# Fitting a nanobody to a helix-turn-helix protein

The surface our nanobody covered was a stretch of helix, the loop that followed it, and a neighboring strand. It offered hydrophobic side chains, exposed backbone and scattered charges, and it belonged to an HTH cro/C1-type domain-containing protein from Alphaproteobacteria.

The target: MLPVQCRMARVALNLGVRDLAVAAKVSTQTISRFERGDELKPSTIAAIRTALESAGVELIPENGGGPGVRLKKP

The starting binder: QVQLVESGGGLVQAGGSLRLSCAASGRTSSGYTNAWFRQAPGKEREFVAAVNRDGETAYADSVKGRFTISRDNAKNTVFLQMNSLKPEDTAVYYCAAIGPIRSGGGLFRKTYWGQGTQVTVSS

The predicted pose of the binder on its target:
Amino acid sequence: MLPVQCRMARVALNLGVRDLAVAAKVSTQTISRFERGDELKPSTIAAIRTALESAGVELIPENGGGPGVRLKKP
Amino acid sequence: QVQLVESGGGLVQAGGSLRLSCAASGRTSSGYTNAWFRQAPGKEREFVAAVNRDGETAYADSVKGRFTISRDNAKNTVFLQMNSLKPEDTAVYYCAAIGPIRSGGGLFRKTYWGQGTQVTVSS
Repeated sequence: MLPVQCRMARVALNLGVRDLAVAAKVSTQTISRFERGDELKPSTIAAIRTALESAGVELIPENGGGPGVRLKKP
Repeated sequence: QVQLVESGGGLVQAGGSLRLSCAASGRTSSGYTNAWFRQAPGKEREFVAAVNRDGETAYADSVKGRFTISRDNAKNTVFLQMNSLKPEDTAVYYCAAIGPIRSGGGLFRKTYWGQGTQVTVSS
């Protein structure tokens, strides 16, 4: 999961930085630093990704058109 | 019930501009993310731009610097200004209103979609 995908997913899900931090059990600074492009441990990135996917997004890998996000079907 | 109606799509030459509008009818204006998604032929519907309840914006990398989302909460209208259009931007553009987090397993929310407006960019 890339920083740009985290921001797209979080904003699409109507989540503030604090909302995502609580869901992923990380600090708000961890979310802000990741979206800014700072490196995180792979396990921390996975926790954030899991929180976003559980909240209703699918992450779309690089496919020639750039990495993306879509909403899960209800 | 909320209904969303997109307008402003059409045919434009590469390098041109369009401004999409999304008018909401019904009683939902605060606490929602307003977003634009697009679906190109043979592809899945994908995120383009959004603005959440706090005014934070996000853009897909492929549109960053060219597209600008804005909204007028008093008029319940959302806009997508699309500049420097490319043939790769050809798609049906959908507006969405994405509700706040609700209690329950997996963070349930109500999402409303418009019917879509076609944007075609010729080379």

Every structure and binding verdict here was a prediction from modeling, not a measurement. Residues were numbered sequentially along each chain, without an antibody scheme. Each variant carried replacements in the binder and was compared with the baseline, the best design up to that point.

## 1. R53L

After R53L, the interface was predicted to be less stable, so the starting design remained the baseline. In the binder's CDR2, Arg53 had formed a salt bridge with target Asp19 and hydrogen-bonded to the backbone of target Asn14. Leucine still packed there, but its side chain could make neither bond, and hydrogen bonds from CDR1 disappeared too.

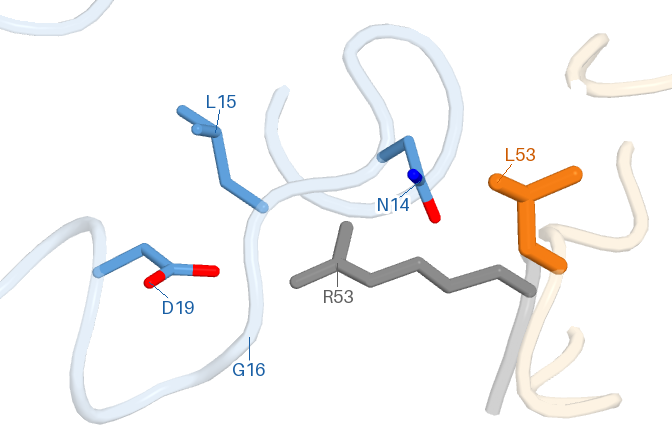
R53L, with the old side chain gray, the new one orange, and target Asn14, Leu15, Gly16 and Asp19 blue. Each close-up shows one of several predicted models, with close polar atoms joined by dashes; the discussion ignores those that don't recur across predictions.

## 2. Y32F and R53L

Following Y32F and R53L, the modeled complex showed impaired binding. Tyr32 in CDR1 had only grazed target Asn14, and phenylalanine found no lasting contact. The binder's Leu53 again gave up arginine's polar bonds, the likelier source of trouble.

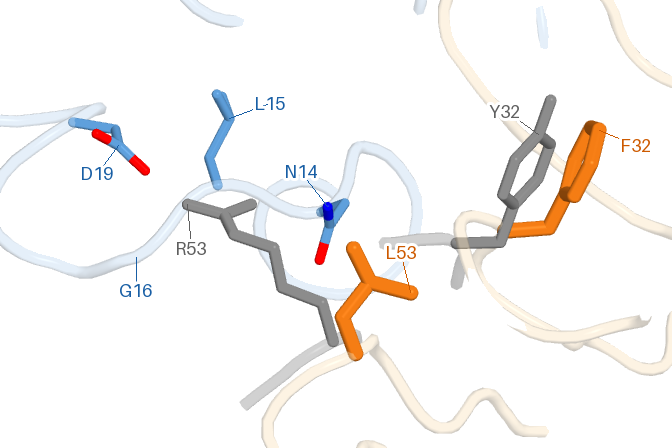
Y32F and R53L near target Asn14, Leu15 and Asp19.

## 3. T57E

The binder carrying T57E roughly matched the baseline in predicted binding and was not kept. This CDR2 position held target Arg7 through its backbone, before and after. The added negative charge found no salt bridge.

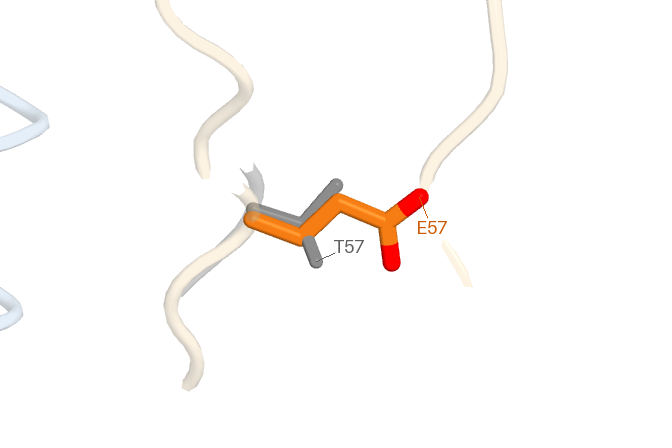
T57E, with no target residue near enough to draw.

## 4. I98V

The expected effect of I98V on affinity was beneficial, and this variant became the baseline. Ile98 in CDR3 had leaned on target Leu71. Valine, one carbon smaller, instead packed against target Leu13, while its backbone hydrogen-bonded to target Asn14. The shorter side chain probably let CDR3 settle against that loop.

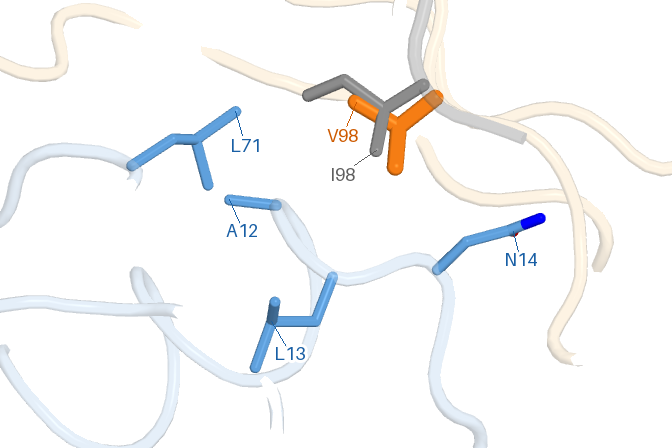
I98V among target Ala12, Leu13, Asn14 and Leu71.

## 5. V51L

V51L left an interface computed to be less stable, and it was dropped. At this CDR2 position, valine and leucine alike only brushed target Val11, so the contacts did not explain the loss.

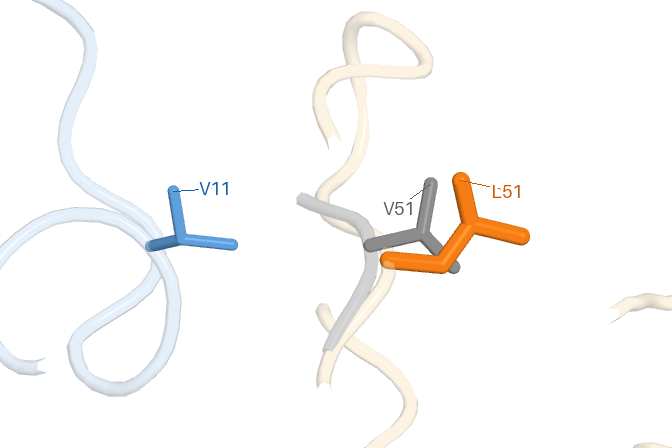
V51L beside target Val11.

## 6. N52V and V98M

With N52V and V98M, predicted binding was severely impaired. Asn52 in CDR2 had rested on target Val11 and hydrogen-bonded to the backbone of target Leu15, a bond valine's side chain could not supply. Methionine lengthened the binder's compact Val98. The variant could not be placed reliably on the target, leaving its contacts and the culprit unknown.

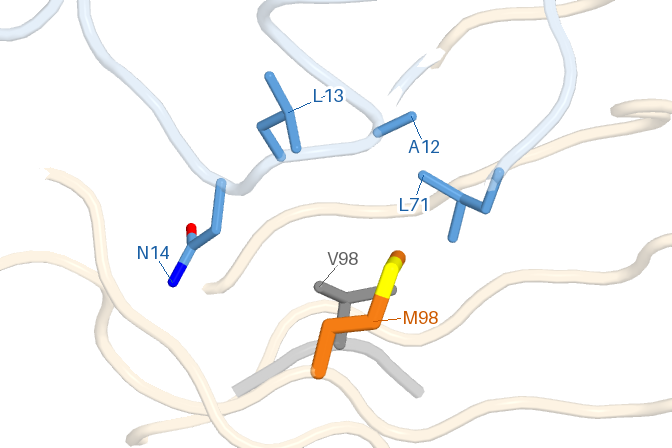
V98M with target Ala12, Leu13, Asn14 and Leu71.

## 7. A50W and N52I

Carrying A50W and N52I, the binder fell far below the baseline in modeled binding. Ala50 in CDR2 had scarcely reached target Val11, and isoleucine removed the amide of the binder's Asn52. Crowding by tryptophan or the missing hydrogen bond might have been responsible, but no trustworthy arrangement of the complex emerged.

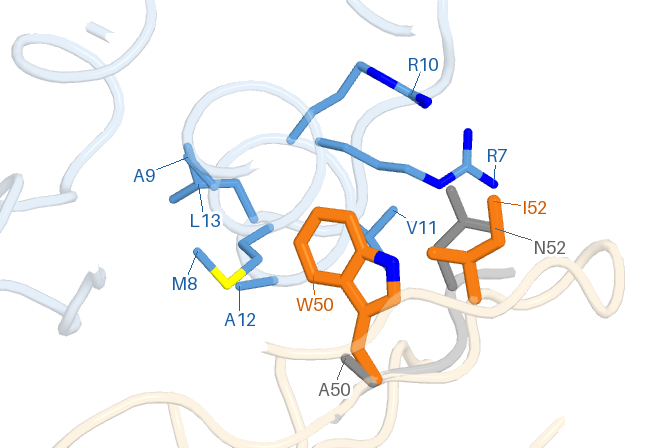
A50W and N52I laid onto the earlier design's pose, beside target Arg7 through Leu13.

## 8. V51F and R53H

Little effect on affinity was expected from V51F with R53H, and the baseline stood. The binder's Phe51 remained marginal to target Val11. Its His53 lost the salt bridge, but hydrogen-bonded to target Asn14 and packed against both it and target Leu15. Set beside leucine, this suggested that polar bonding to target Asn14 mattered more than charge, although histidine was never tested alone.

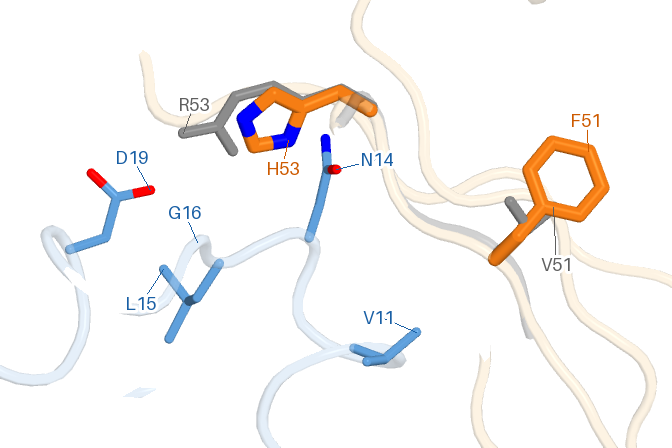
V51F and R53H with target Val11, Asn14, Leu15 and Asp19.

## 9. E56D

After E56D, the modeled interface was about as stable as before, and glutamate stayed. Aspartate, though shorter, preserved this CDR2 position's salt bridge with target Arg10.

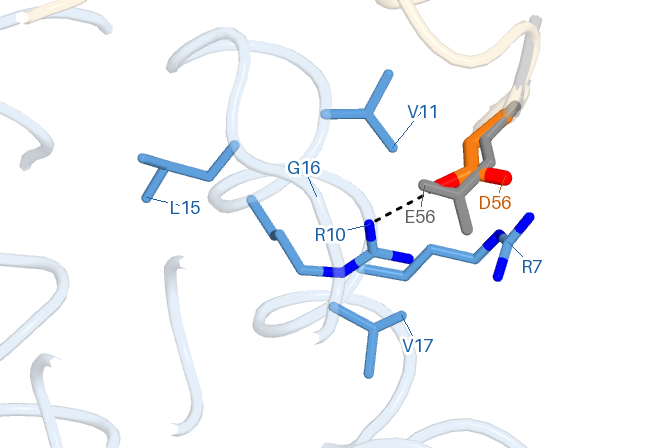
E56D near target Arg7, Arg10 and Val11.

## 10. E56Y

Following E56Y, the complex showed greatly impaired binding in the prediction. Tyrosine gave up the salt bridge and merely skimmed target Arg7 and Val11, while the binder's Asn52 lost its hold on target Val11 and Leu15. Taken with aspartate, this pointed to negative charge as the useful feature here.

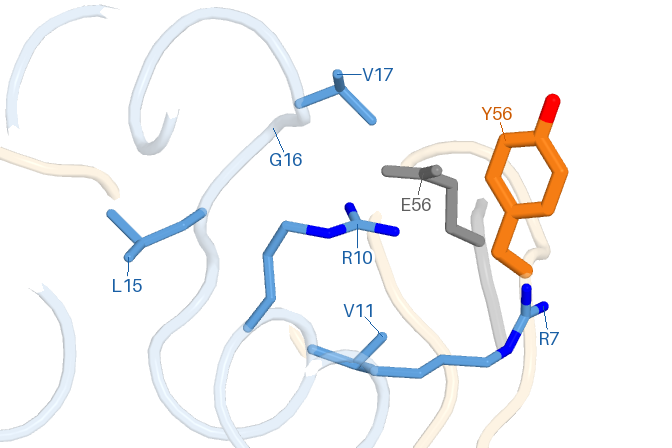
E56Y near target Arg7, Arg10, Val11 and Leu15.

## 11. T57I and T111A

The binder with T57I and T111A was predicted to outperform the baseline, and both replacements were carried forward. Locally, little changed: Ile57 in CDR2 kept the backbone bond to target Arg7, and Ala111 in CDR3, like threonine, hardly met target Leu71.

Elsewhere, binder Phe37 gained packing on target Arg70, and binder Val98 and Gly99 added contacts with target Asn14, though binder Arg109 lost a hydrogen bond to target Ala55. The benefit may have come from this resettling, and neither replacement could be credited alone.

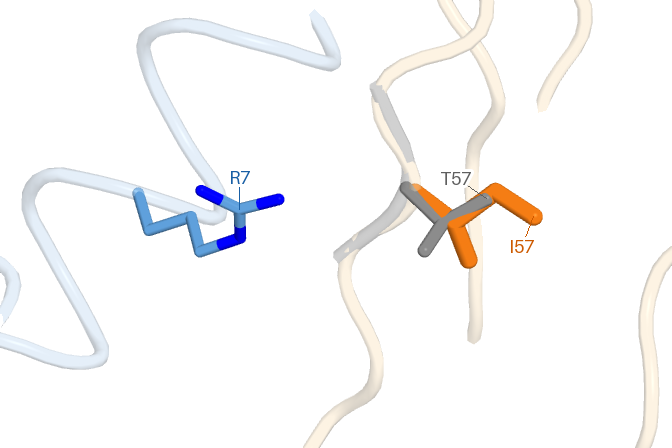
T57I beside target Arg7.

## 12. V98L and G99A

The computed effect of V98L with G99A on affinity was strongly detrimental. In CDR3, Leu98 left target Leu13 and Asn14 for target Leu71, the original isoleucine's partner, and Ala99 lost glycine's backbone bond to target Asn14. Extra bulk at either position may have held the two loops apart.

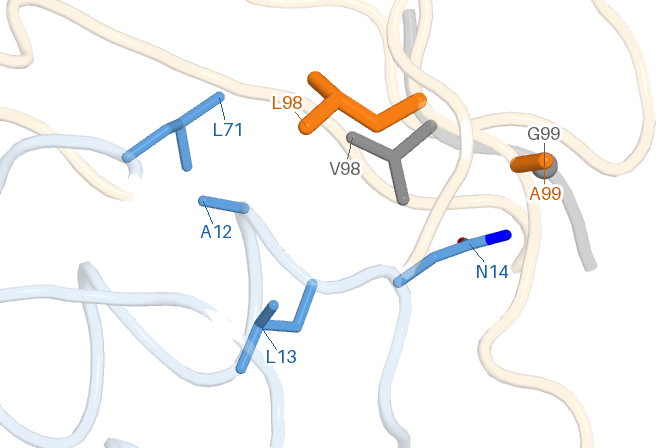
V98L and G99A with target Leu13, Asn14 and Leu71.

## 13. G31M

With G31M, predicted interface stability was essentially unchanged, and the replacement was set aside. This CDR1 position bonded to target Asn14 through its backbone, which methionine did too, without adding side-chain contacts.

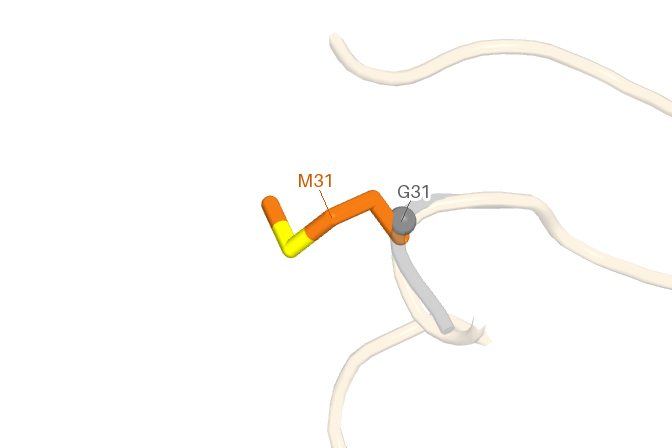
G31M, with no target residue within drawing distance.

## 14. N52D and V98R

After N52D and V98R, modeled binding was sharply impaired. The binder's Asp52 lost its packing on target Val11 and its bond to the backbone of target Leu15, perhaps because a carboxylate could not donate a hydrogen bond as the amide could. The binder's Arg98 kept contact with target Leu13 and Asn14 and even reached the backbone of target Ala55, but binder Arg109 slipped off target Leu13. Either replacement could have done the damage.

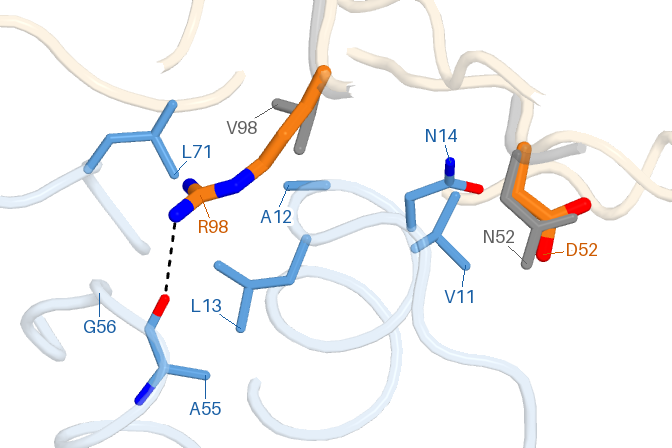
N52D and V98R among target Val11, Leu13, Asn14 and Ala55.

## 15. T33S and I101P

The variant bearing T33S and I101P was about level with the baseline in computed binding and was not adopted. In CDR1, serine traded threonine's hydrogen bonds with target Val11 and Asn14 for a bond to the backbone of target Ala12. In CDR3, proline still met target Asp19 but released target Leu15. New packing by binder Ala50 on target Val11 and Ala12 may have compensated.

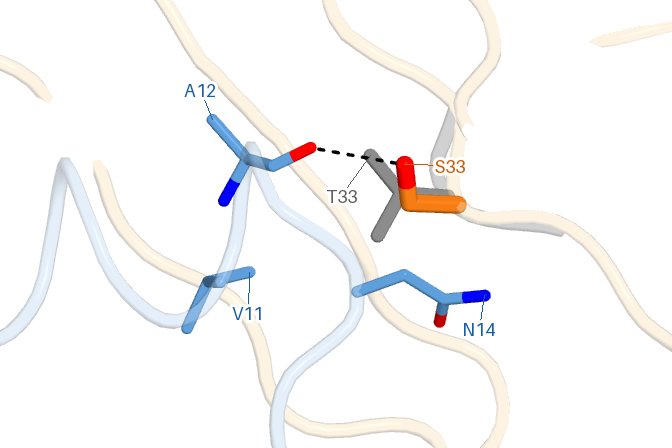
T33S beside target Val11, Ala12 and Asn14.

## 16. I57P and L107I

For I57P with L107I, the expected effect on affinity was detrimental. Even proline kept the backbone bond to target Arg7. In CDR3, however, Leu107 had nestled against target Ala23, Ser54 and Ala55, whereas isoleucine only grazed the last. Branching nearer the backbone may have spoiled that fit, though a cost from proline could not be excluded.

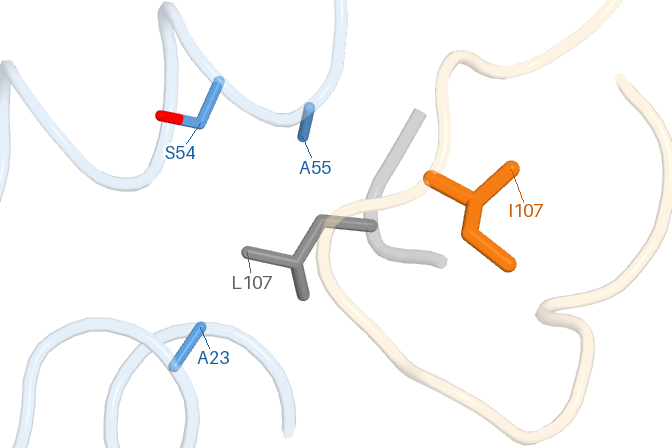
L107I against target Ala23, Ser54 and Ala55.

## 17. I101L and L107F

The interface after I101L and L107F was predicted to be about as stable as before, so the baseline held. The binder's Leu101 largely withdrew from target Leu15 and Asp19, while its Phe107 spanned target Leu15, Ala23 and Ala55. The ring plausibly took over the abandoned hydrophobic packing.

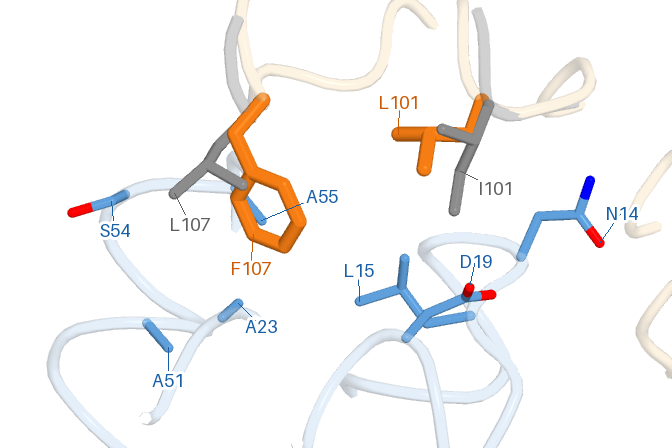
I101L and L107F with target Leu15, Asp19, Ala23 and Ala55.

## 18. G31D and R109D

Following G31D and R109D, the complex showed weaker predicted binding. The binder's Asp31 kept its backbone bond to target Asn14. Arg109 in CDR3 had packed against target Leu13 and Ala55 and hydrogen-bonded to their backbones; the short, acidic aspartate held neither. Binder Leu107 also lost packing, making CDR3 the likelier site of the loss.

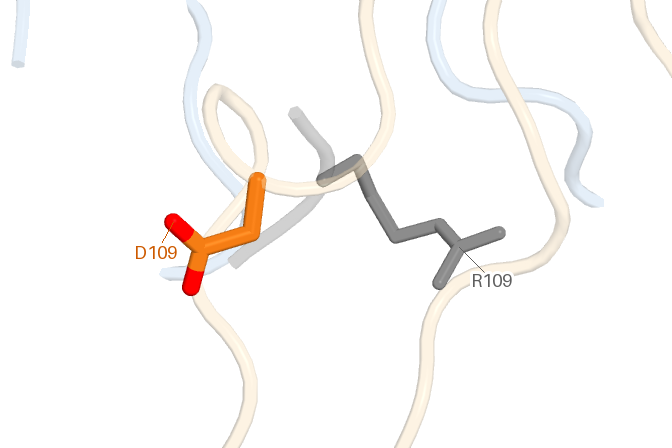
R109D, with the old binder laid onto the new pose and no target residue close enough to draw.

## 19. E56S and A111M

With E56S and A111M, the binder trailed the baseline badly in modeled binding. Met111 in CDR3 only brushed target Leu13 and Leu71. The binder's Ser56 surrendered the salt bridge with target Arg10, as tyrosine had, again implicating the missing charge.

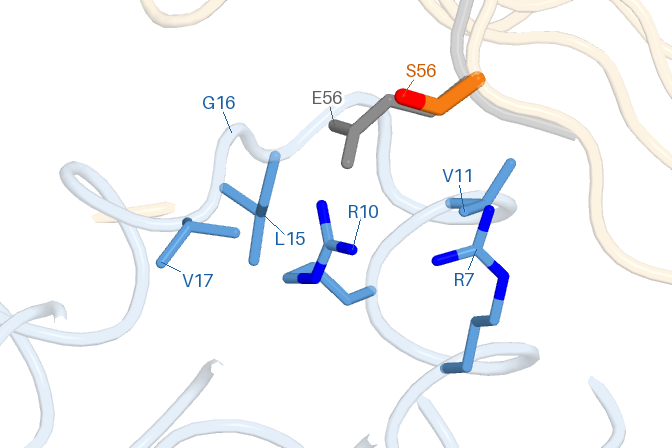
E56S near target Arg7, Arg10 and Val11.

## What this target asked of a binder

The best design carried T57I, I98V and T111A. It was predicted to bind far better than the start, with a confidently modeled interface.

Its sequence: QVQLVESGGGLVQAGGSLRLSCAASGRTSSGYTNAWFRQAPGKEREFVAAVNRDGEIAYADSVKGRFTISRDNAKNTVFLQMNSLKPEDTAVYYCAAVGPIRSGGGLFRKAYWGQGTQVTVSS

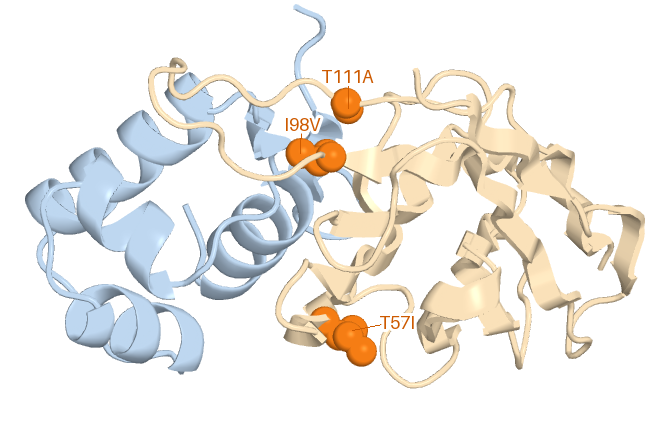
The final complex, with the target pale blue, the binder pale orange and side chains differing from the start as orange spheres.

The binder's framework supplied support that no variant tested. Phe47 lay on target Met8, Ala12 and Val69, Phe37 and Trp113 covered target Leu71, and Glu44 paired with target Arg70.

All three CDRs converged on target Asn14. Around it, the predictions favored a binder with compact Val98 beside Gly99, a hydrogen-bonding side chain at 53, and an acid at 56 facing target Arg10. Paired replacements suggested, less firmly, keeping Asn52, Arg109, and leucine or phenylalanine at 107. Binder positions 31 and 57 bonded through their backbones and allowed more variety.

The predictions argued against neutralizing position 56, enlarging 98, or putting leucine at 51 or 53. Above all, they favored a binder that sat close to the target's Asn14 loop while keeping its salt bridge to the target's Arg10.